# Reshaping a nanobody against Bacillus subtilis YolD

The target, the SPbeta prophage-derived uncharacterized protein YolD: MLRDRGTIKWTSMMLPEHLTQLKQDLIDVSKIEKPSLDDQQIEEMDILVSEALEFNKELQFKLFHNGFVENVTGRVHYINFEQQKLHVKDQNDNTVYINMNNIIGVTYND

The starting nanobody: EVQLLESGGGEVQPGGSLRLSCAASGFTFSRSYMSWYRQAPGKQREWVSVIDAGGTTQYAESVKGRFTISRDNAKNTLYLQMSSLRAEDTAVYYCAKAIAIAGYDRNYWGQGTLVTVKP

Here is the predicted structure of the unmutated complex.
């Protein structure tokens, strides 16, 4: 007289902590590896940022963060080399702080 | 290719002064962010100062008022004038071409010049 060891009602008795773990596992599977940038790509982006600073051009930054890619659009108004962050004003005049290590792409927002 | 060659390091008494130089080649120096870093024995490399293409400067709090970064675009040379030197300033000093969009580990680095402040 072995009791069923919980398998009978597993799906109907999913605990909140089990659901949280399943949700985290699905997020982890969706993550991508950080794209590798070669030196030529970095120099091209550096030139583009320098031009945008000089002519006050709007840029689209592609950022890699925690396994996902996101975009930020705005104008660079300050570069903090100690903290390694760009200070970017978005289209709503809010300041967004971009970590230099998170940047994987930059294009003009024309 | 980017080449950076530091010079001017040496031994100095506390309160003394030194001027470091960094000869640069292989890139458009006048358009670049140029910086100094230093690394004391057994410690992580730390940022000291940066100068942008327009001559605007930033300094680490520990060196403000004592160190002056400057550049001579005609000579492709970066300078660090160090004064009021202290024992804690003893380190290998590195010239760097800073990359604004890719953290300091993608900087181009010189080989370093040793500064020793004798107690």
């Amino acid at each position: 007289m072995l009791r069923d060891r919980g398998t009978i009602k597993w799906t109907s008795m999913m605990l909140p902590e089990h659901l949280t773990q399943l949700k985290q596992d699905l997020i982890d599977v969706s993550k991508i590896e950080k794209p590798s940038l070669d030196d030529q790509q970095i120099e091209e982006m550096d030139i583009l940022v320098s031009e945008a600073l000089e002519f006050n051009k709007e840029l689209q930054f592609k950022l890699f963060h925690n396994g996902f890619v996101e975009n930020v659009t705005g104008r660079v108004h300050y570069i903090n080399f100690e903290q390694q962050k760009l200070h970017v004003k978005d289209q709503n005049d809010n300041t967004v702080y971009i970590n230099m290590n998170n940047i994987i792409g930059v294009t003009y927002n024309d | 290719e980017v080449q950076l060659l530091e010079s001017g390091g040496g031994e100095v008494q506390p309160g003394g002064s030194l001027r470091l130089s960094c000869a640069a080649s292989g890139f458009t120096f006048s358009r670049s962010y140029m910086s100094w870093y230093r690394q004391a024995p057994g410690k992580q490399r730390e940022w000291v100062s940066v100068i942008d293409a327009g001559g605007t400067t930033q300094y680490a709090e520990s060196v403000k008022g004592r160190f002056t970064i400057s550049r001579d675009n005609a000579k492709n040379t970066l300078y660090l004038q160090m004064s009021s030197l202290r024992a804690e300033d003893t380190a290998v000093y590195y010239c760097a071409k800073a990359i604004a969009i890719a953290g300091y580990d993608r900087n181009y680095w010189g080989q370093g010049t040793l500064v020793t402040v004798k107690p």

The site combines a helix bearing the target's Asp39, Ile42, Glu43 and Asp46 with a strand and loop running from Tyr78 to Gln84. The binder's CDR3 lies along the helix, while its Tyr33, Val50 and Ala98 gather around target Phe81. Numbering is sequential along each chain and follows no antibody scheme.

All structures and binding outcomes here are computed predictions rather than measurements.

## Step 1: A53P and A102G

It seems that A53P and A102G, placed in the starting design, are slightly favorable to predicted binding. In CDR2, neither Ala53 nor Pro53 holds a steady contact. In CDR3, Ala102 only grazes the target, whereas Gly102 makes a backbone-to-backbone hydrogen bond with target Met100, though binder Gly103 loses its bond to target Asn101. The new bond may explain the gain, but neither replacement is tested alone. Both enter the running best.

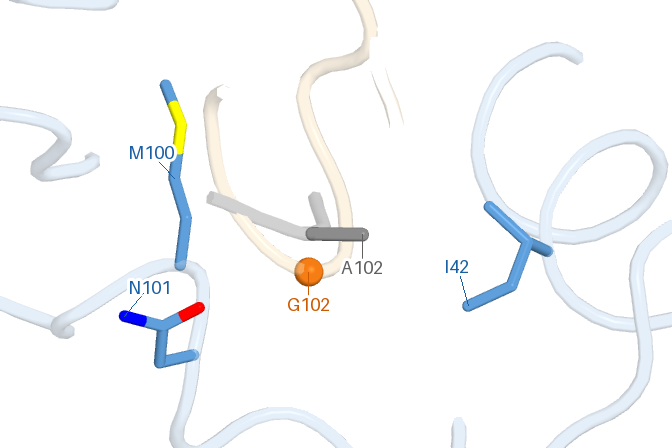
A102G beside target Ile42, Met100 and Asn101, with the old side chain gray, the new residue orange and target residues blue. In every panel, a dashed line is a polar contact in that particular model; only those that persist from model to model count as bonds in the text.

## Step 2: G103W

When it comes to G103W, predicted binding gets worse. The CDR3 glycine makes little contact, while tryptophan reaches target Lys34, Leu37 and Ile42 and bonds to the backbone of target Ile103. Binder Gln58 and Ala98 lose target Tyr78 and Phe81 respectively, suggesting that the bulk shifts the whole binder. Glycine stays.

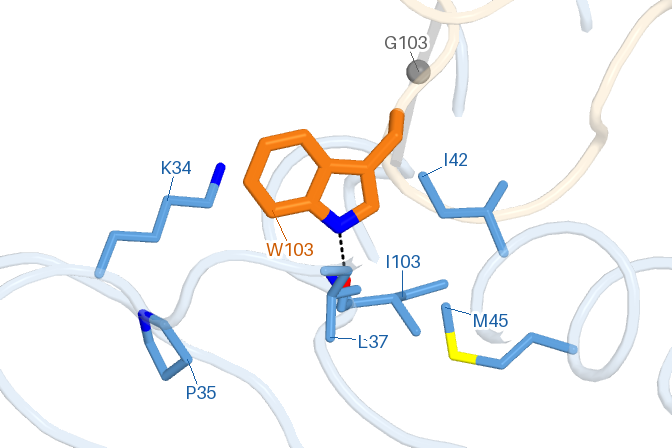
G103W near target Lys34, Leu37, Ile42 and Ile103, with the old binder laid onto the new pose.

## Step 3: A98I and G103M

With A98I and G103M in CDR3, the modelled interaction is undermined. Ile98, despite its size, has less contact with target Phe81 than alanine does. Met103 settles against target Leu37 and Ile42, and binder Gln58 again leaves target Tyr78. Either replacement could be responsible, and neither is kept.

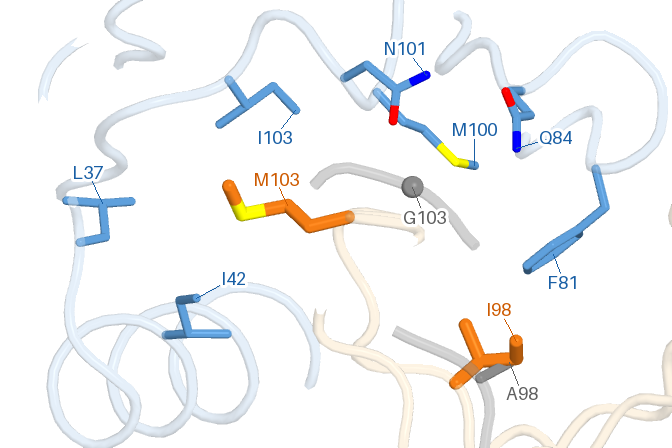
G103M and A98I with target Leu37, Ile42 and Phe81.

## Step 4: I101V

When I101V is introduced, the complex is predicted to be tighter. One carbon shorter, this CDR3 side chain gives up target Ile42 but keeps target Met45, Asp46 and Ile103, and its backbone gains a hydrogen bond to Asp46. Binder Ala100 also meets target Phe81. Valine probably lets the loop seat more closely, and it joins the running best.

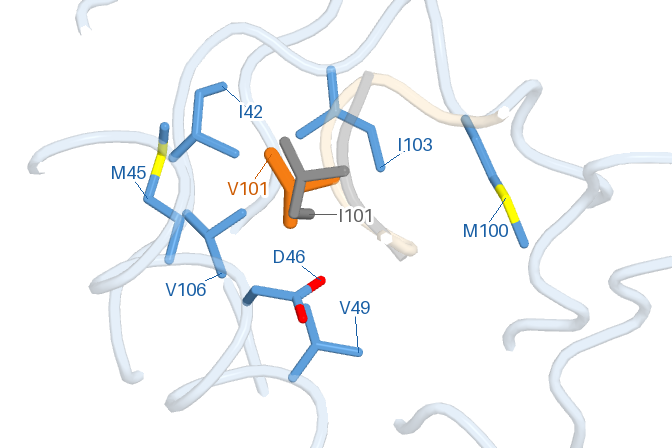
I101V among target Ile42, Met45, Asp46 and Ile103.

## Step 5: G103L

G103L, placed in the running best, appears strongly unfavorable to predicted binding. Unlike glycine, leucine rests on target Leu37 and Ile42, but binder Tyr33 loses target Ile79 and binder Gln58 loses target Tyr78. Three bulky residues here now accompany a similar distant rearrangement, so reaching this hydrophobic patch seems to compromise the overall fit. Leucine is dropped.

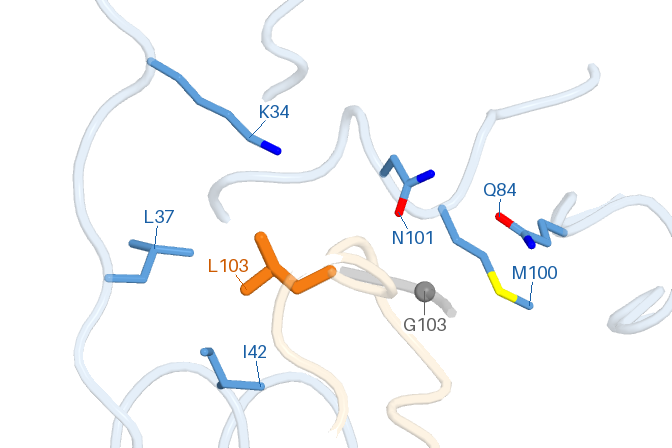
G103L near target Lys34, Leu37 and Ile42.

## Step 6: A98P

With A98P, computed binding gets worse. Proline keeps alanine's contact with target Phe81, but binder Tyr33 and Gln58 lose their hold on target Ile79, despite new contacts elsewhere. Proline restricts the backbone and removes an amide hydrogen, which may distort the base of CDR3. Alanine remains.

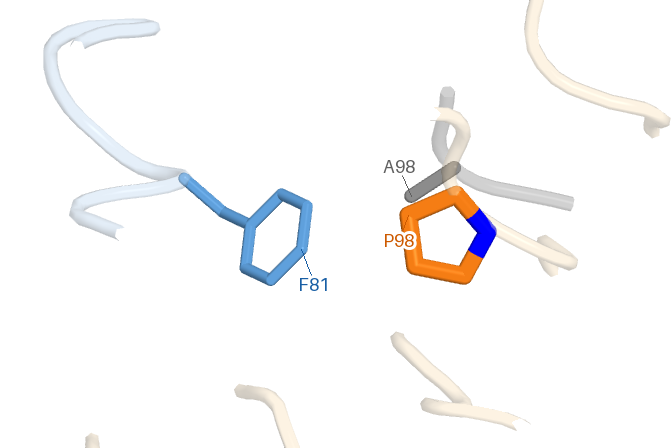
A98P against target Phe81.

## Step 7: Y108H

Y108H leaves the predicted interaction essentially undisturbed. At this end of CDR3, either ring merely brushes target Asp39, so there is probably little to lose. The running best keeps tyrosine.

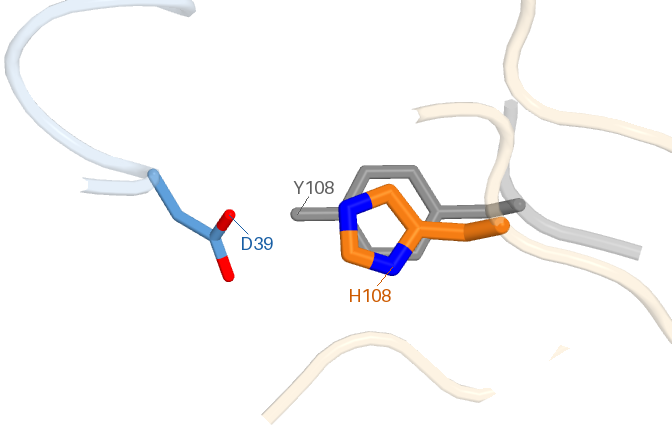
Y108H beside target Asp39.

## Step 8: A98K and G102H

When A98K and G102H are introduced, the modelled complex is much weaker. Lys98 retains target Phe81 and adds target Met100, while His102 preserves glycine's backbone bond to Met100. However, binder Ala100 comes off target Phe81 and binder Arg106 off target Ile42. Crowding of CDR3 is plausible, though the blame cannot be divided. Both are discarded.

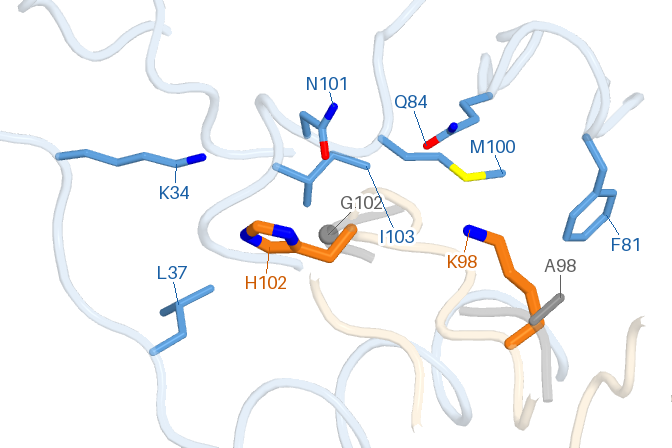
G102H and A98K with target Phe81, Met100 and Asn101.

## Step 9: Y33V

It seems that Y33V is highly unfavorable to predicted binding. The CDR1 tyrosine spans target Ile79 and Phe81, but valine reaches only Phe81, and binder Ala100 loses that ring too. This hydrophobic surface apparently needs the reach of the aromatic side chain, which is retained.

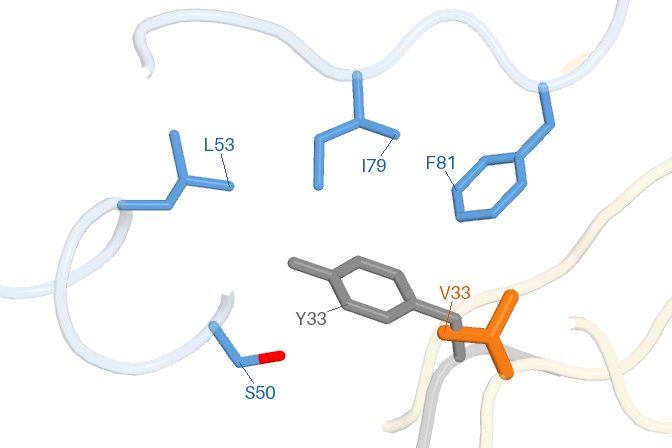
Y33V facing target Ile79 and Phe81.

## Step 10: Q58I

As for Q58I in CDR2, predicted binding stays about where it was. Isoleucine still leans on target Tyr78 but cannot make glutamine's hydrogen bonds to that residue and the target's Ile79 backbone. Those bonds may be worth little, or a new salt bridge from binder Arg31 to target Glu54 may compensate. Glutamine stays.

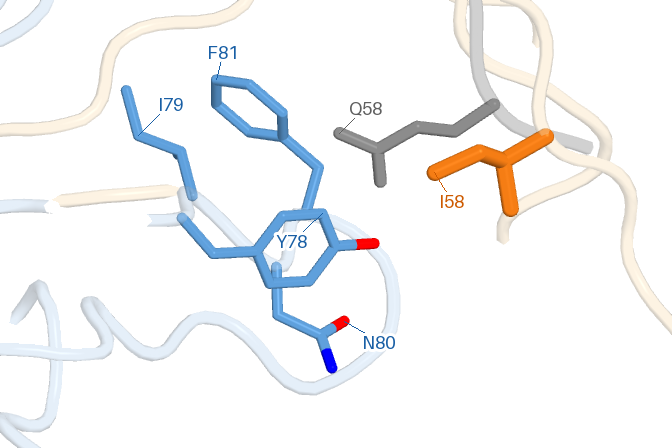
Q58I alongside target Tyr78 and Ile79.

## Step 11: I99T

Due to I99T, the modelled interaction is reinforced. The CDR3 isoleucine only skims the target in the running best, whereas threonine sits against target Ile42. Binder Arg31 and Pro53 gain target Ile47, and binder Tyr33 gains target Asp46, while some contacts with target Tyr78 and Phe81 go. A more polar residue may suit this acidic helix better. Thr99 is carried forward.

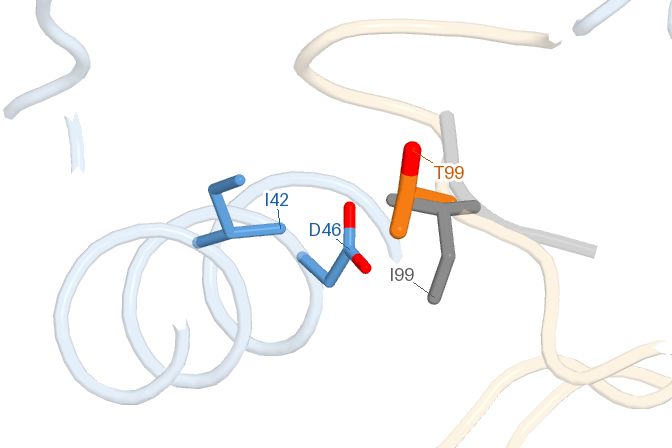
I99T beside target Ile42 and Asp46.

## Step 12: A100S and R106F

When A100S and R106F enter CDR3, the complex is predicted to be weaker. Ser100 keeps the backbone bond to target Asp46, adds a side-chain bond to it and touches target Ile79. Phe106 retains target Ile42 but forfeits arginine's salt bridge with target Asp39 and hydrogen bond to the target's Leu37 backbone. That loss is a likely cost, though the pair does not isolate it. Neither is kept.

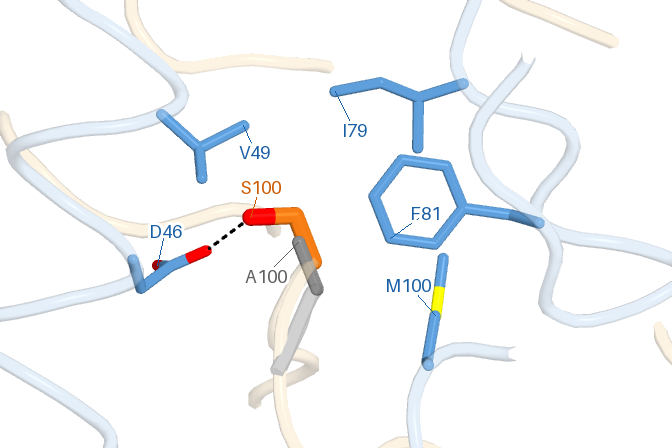
A100S near target Asp46, Ile79 and Phe81.

## Step 13: T28L

T28L, placed in the running best, seems inconsequential for predicted binding. Threonine and leucine alike hardly reach target Glu43, suggesting that this CDR1 position is peripheral. Threonine remains.

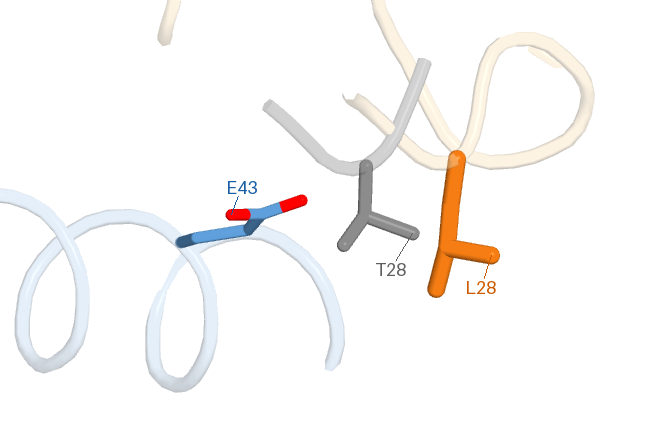
T28L near target Glu43.

## Step 14: D52Y and A100Y

When it comes to D52Y and A100Y, computed binding gets far worse. In CDR2, Asp52 only grazes target Ser50, while Tyr52 meets target Phe81 and bonds to the target's Ile79 backbone. Tyr100 keeps its backbone bond to target Asp46 and spreads over target Val49, Ser50, Leu53 and Ile79. Yet the helix contacts gained by binder Arg31, Tyr33 and Pro53 in step 11 disappear, so one or both rings may displace the binder. Both are dropped.

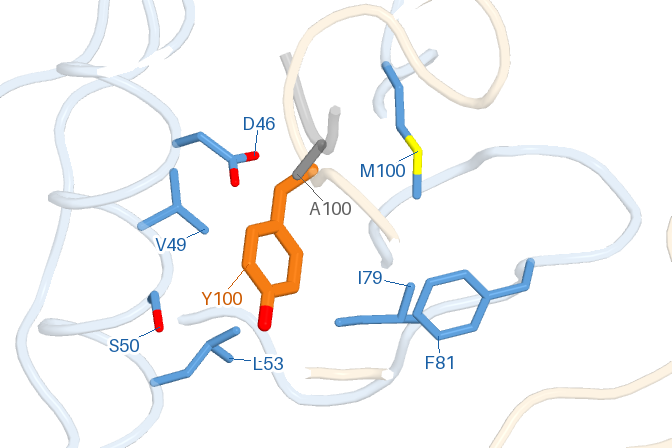
A100Y among target Asp46, Val49, Ser50, Leu53 and Ile79.

## Step 15: P53G

With P53G, the predicted interaction is largely undisturbed. The CDR2 proline now rests on target Ile47 and Ser50, while glycine makes no lasting contact. Renewed packing on target Tyr78 and Phe81 may offset the loss. Proline stays.

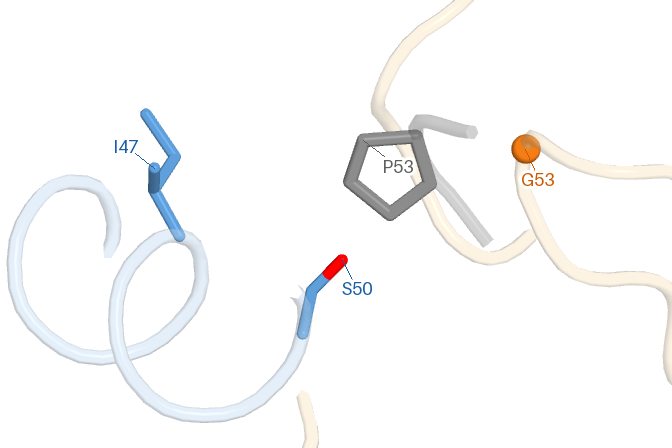
P53G beside target Ile47 and Ser50.

## Step 16: P53Y

When P53Y is introduced, the modelled complex is about as tight as before. Tyrosine gives up target Ile47 but keeps target Ser50 and hydrogen-bonds to it. The position appears to tolerate very different sizes, and the running best is unchanged.

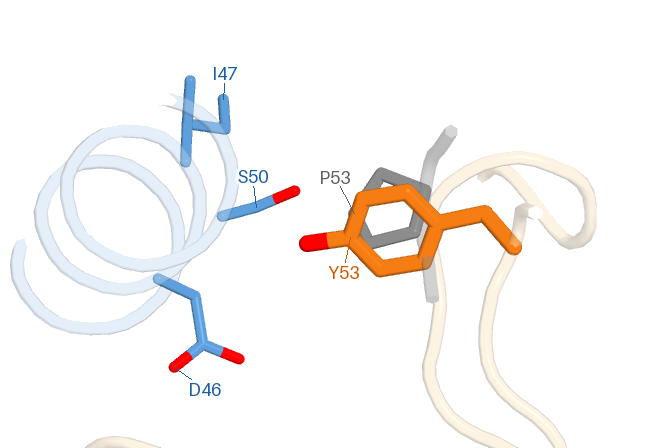
P53Y with target Asp46, Ile47 and Ser50.

## Step 17: T99R

It seems that T99R makes little difference to predicted binding. Arginine keeps threonine's contact with target Ile42, adding salt bridges to target Glu43 and Asp46 and a bond to the target's Asp39 backbone. The cost of desolvating these charges, or lost helix contacts from binder Tyr33 and Pro53, may cancel the benefit. Threonine is retained.

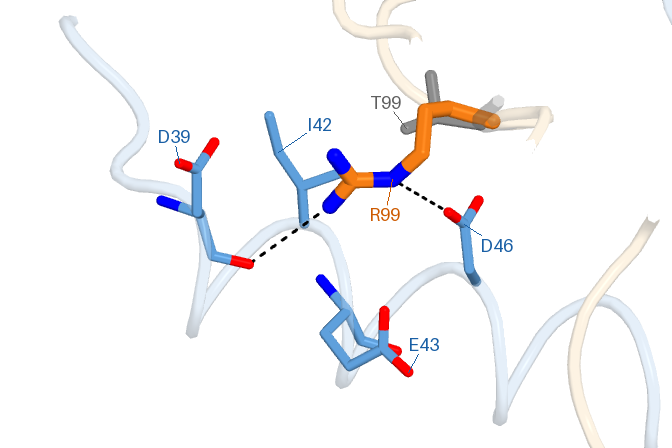
T99R among target Asp39, Ile42, Glu43 and Asp46.

## The resulting design

The overall best carries A53P, I99T, I101V and A102G. Its interface is modelled with confidence, and it is predicted to bind far better than the start.

Its sequence: EVQLLESGGGEVQPGGSLRLSCAASGFTFSRSYMSWYRQAPGKQREWVSVIDPGGTTQYAESVKGRFTISRDNAKNTLYLQMSSLRAEDTAVYYCAKATAVGGYDRNYWGQGTLVTVKP

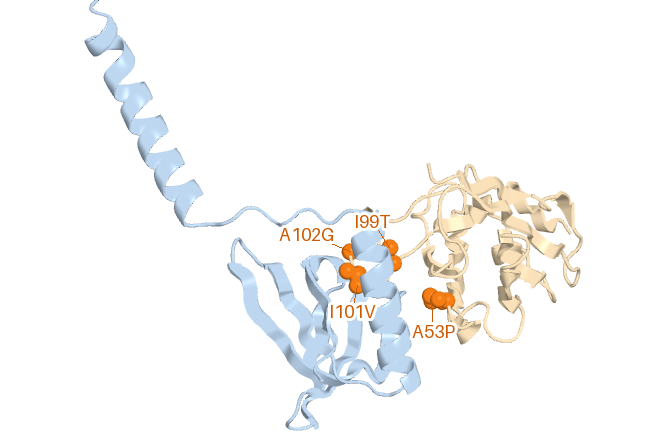
The whole final complex, with the target pale blue, the binder pale orange and side chains that differ from the start as orange spheres.

## What YolD wants from a binder

The predictions favor a compact CDR3 that brings its backbone to the target. Binder Ala100 and Val101 hydrogen-bond to target Asp46, and binder Gly102 to target Met100. Position 101 prefers valine to isoleucine against target Met45 and Ile103, while position 99 does better with polar threonine or arginine than with isoleucine.

Around that loop, the models favor aromatic Tyr33 on target Phe81, supported by binder Trp47 and Val50, and probably a positive Arg106 opposite target Asp39. Binder positions 28, 53, 58 and 108 tolerate the replacements tried.

The predictions argue against bulk at binder position 103, proline at 98 and shrinking Tyr33 to valine. Large residues at 52, 98, 100 and 102 are also suspect, though tested only in pairs. Extra local contacts often fail to improve predicted binding when they unsettle the rest of the interface.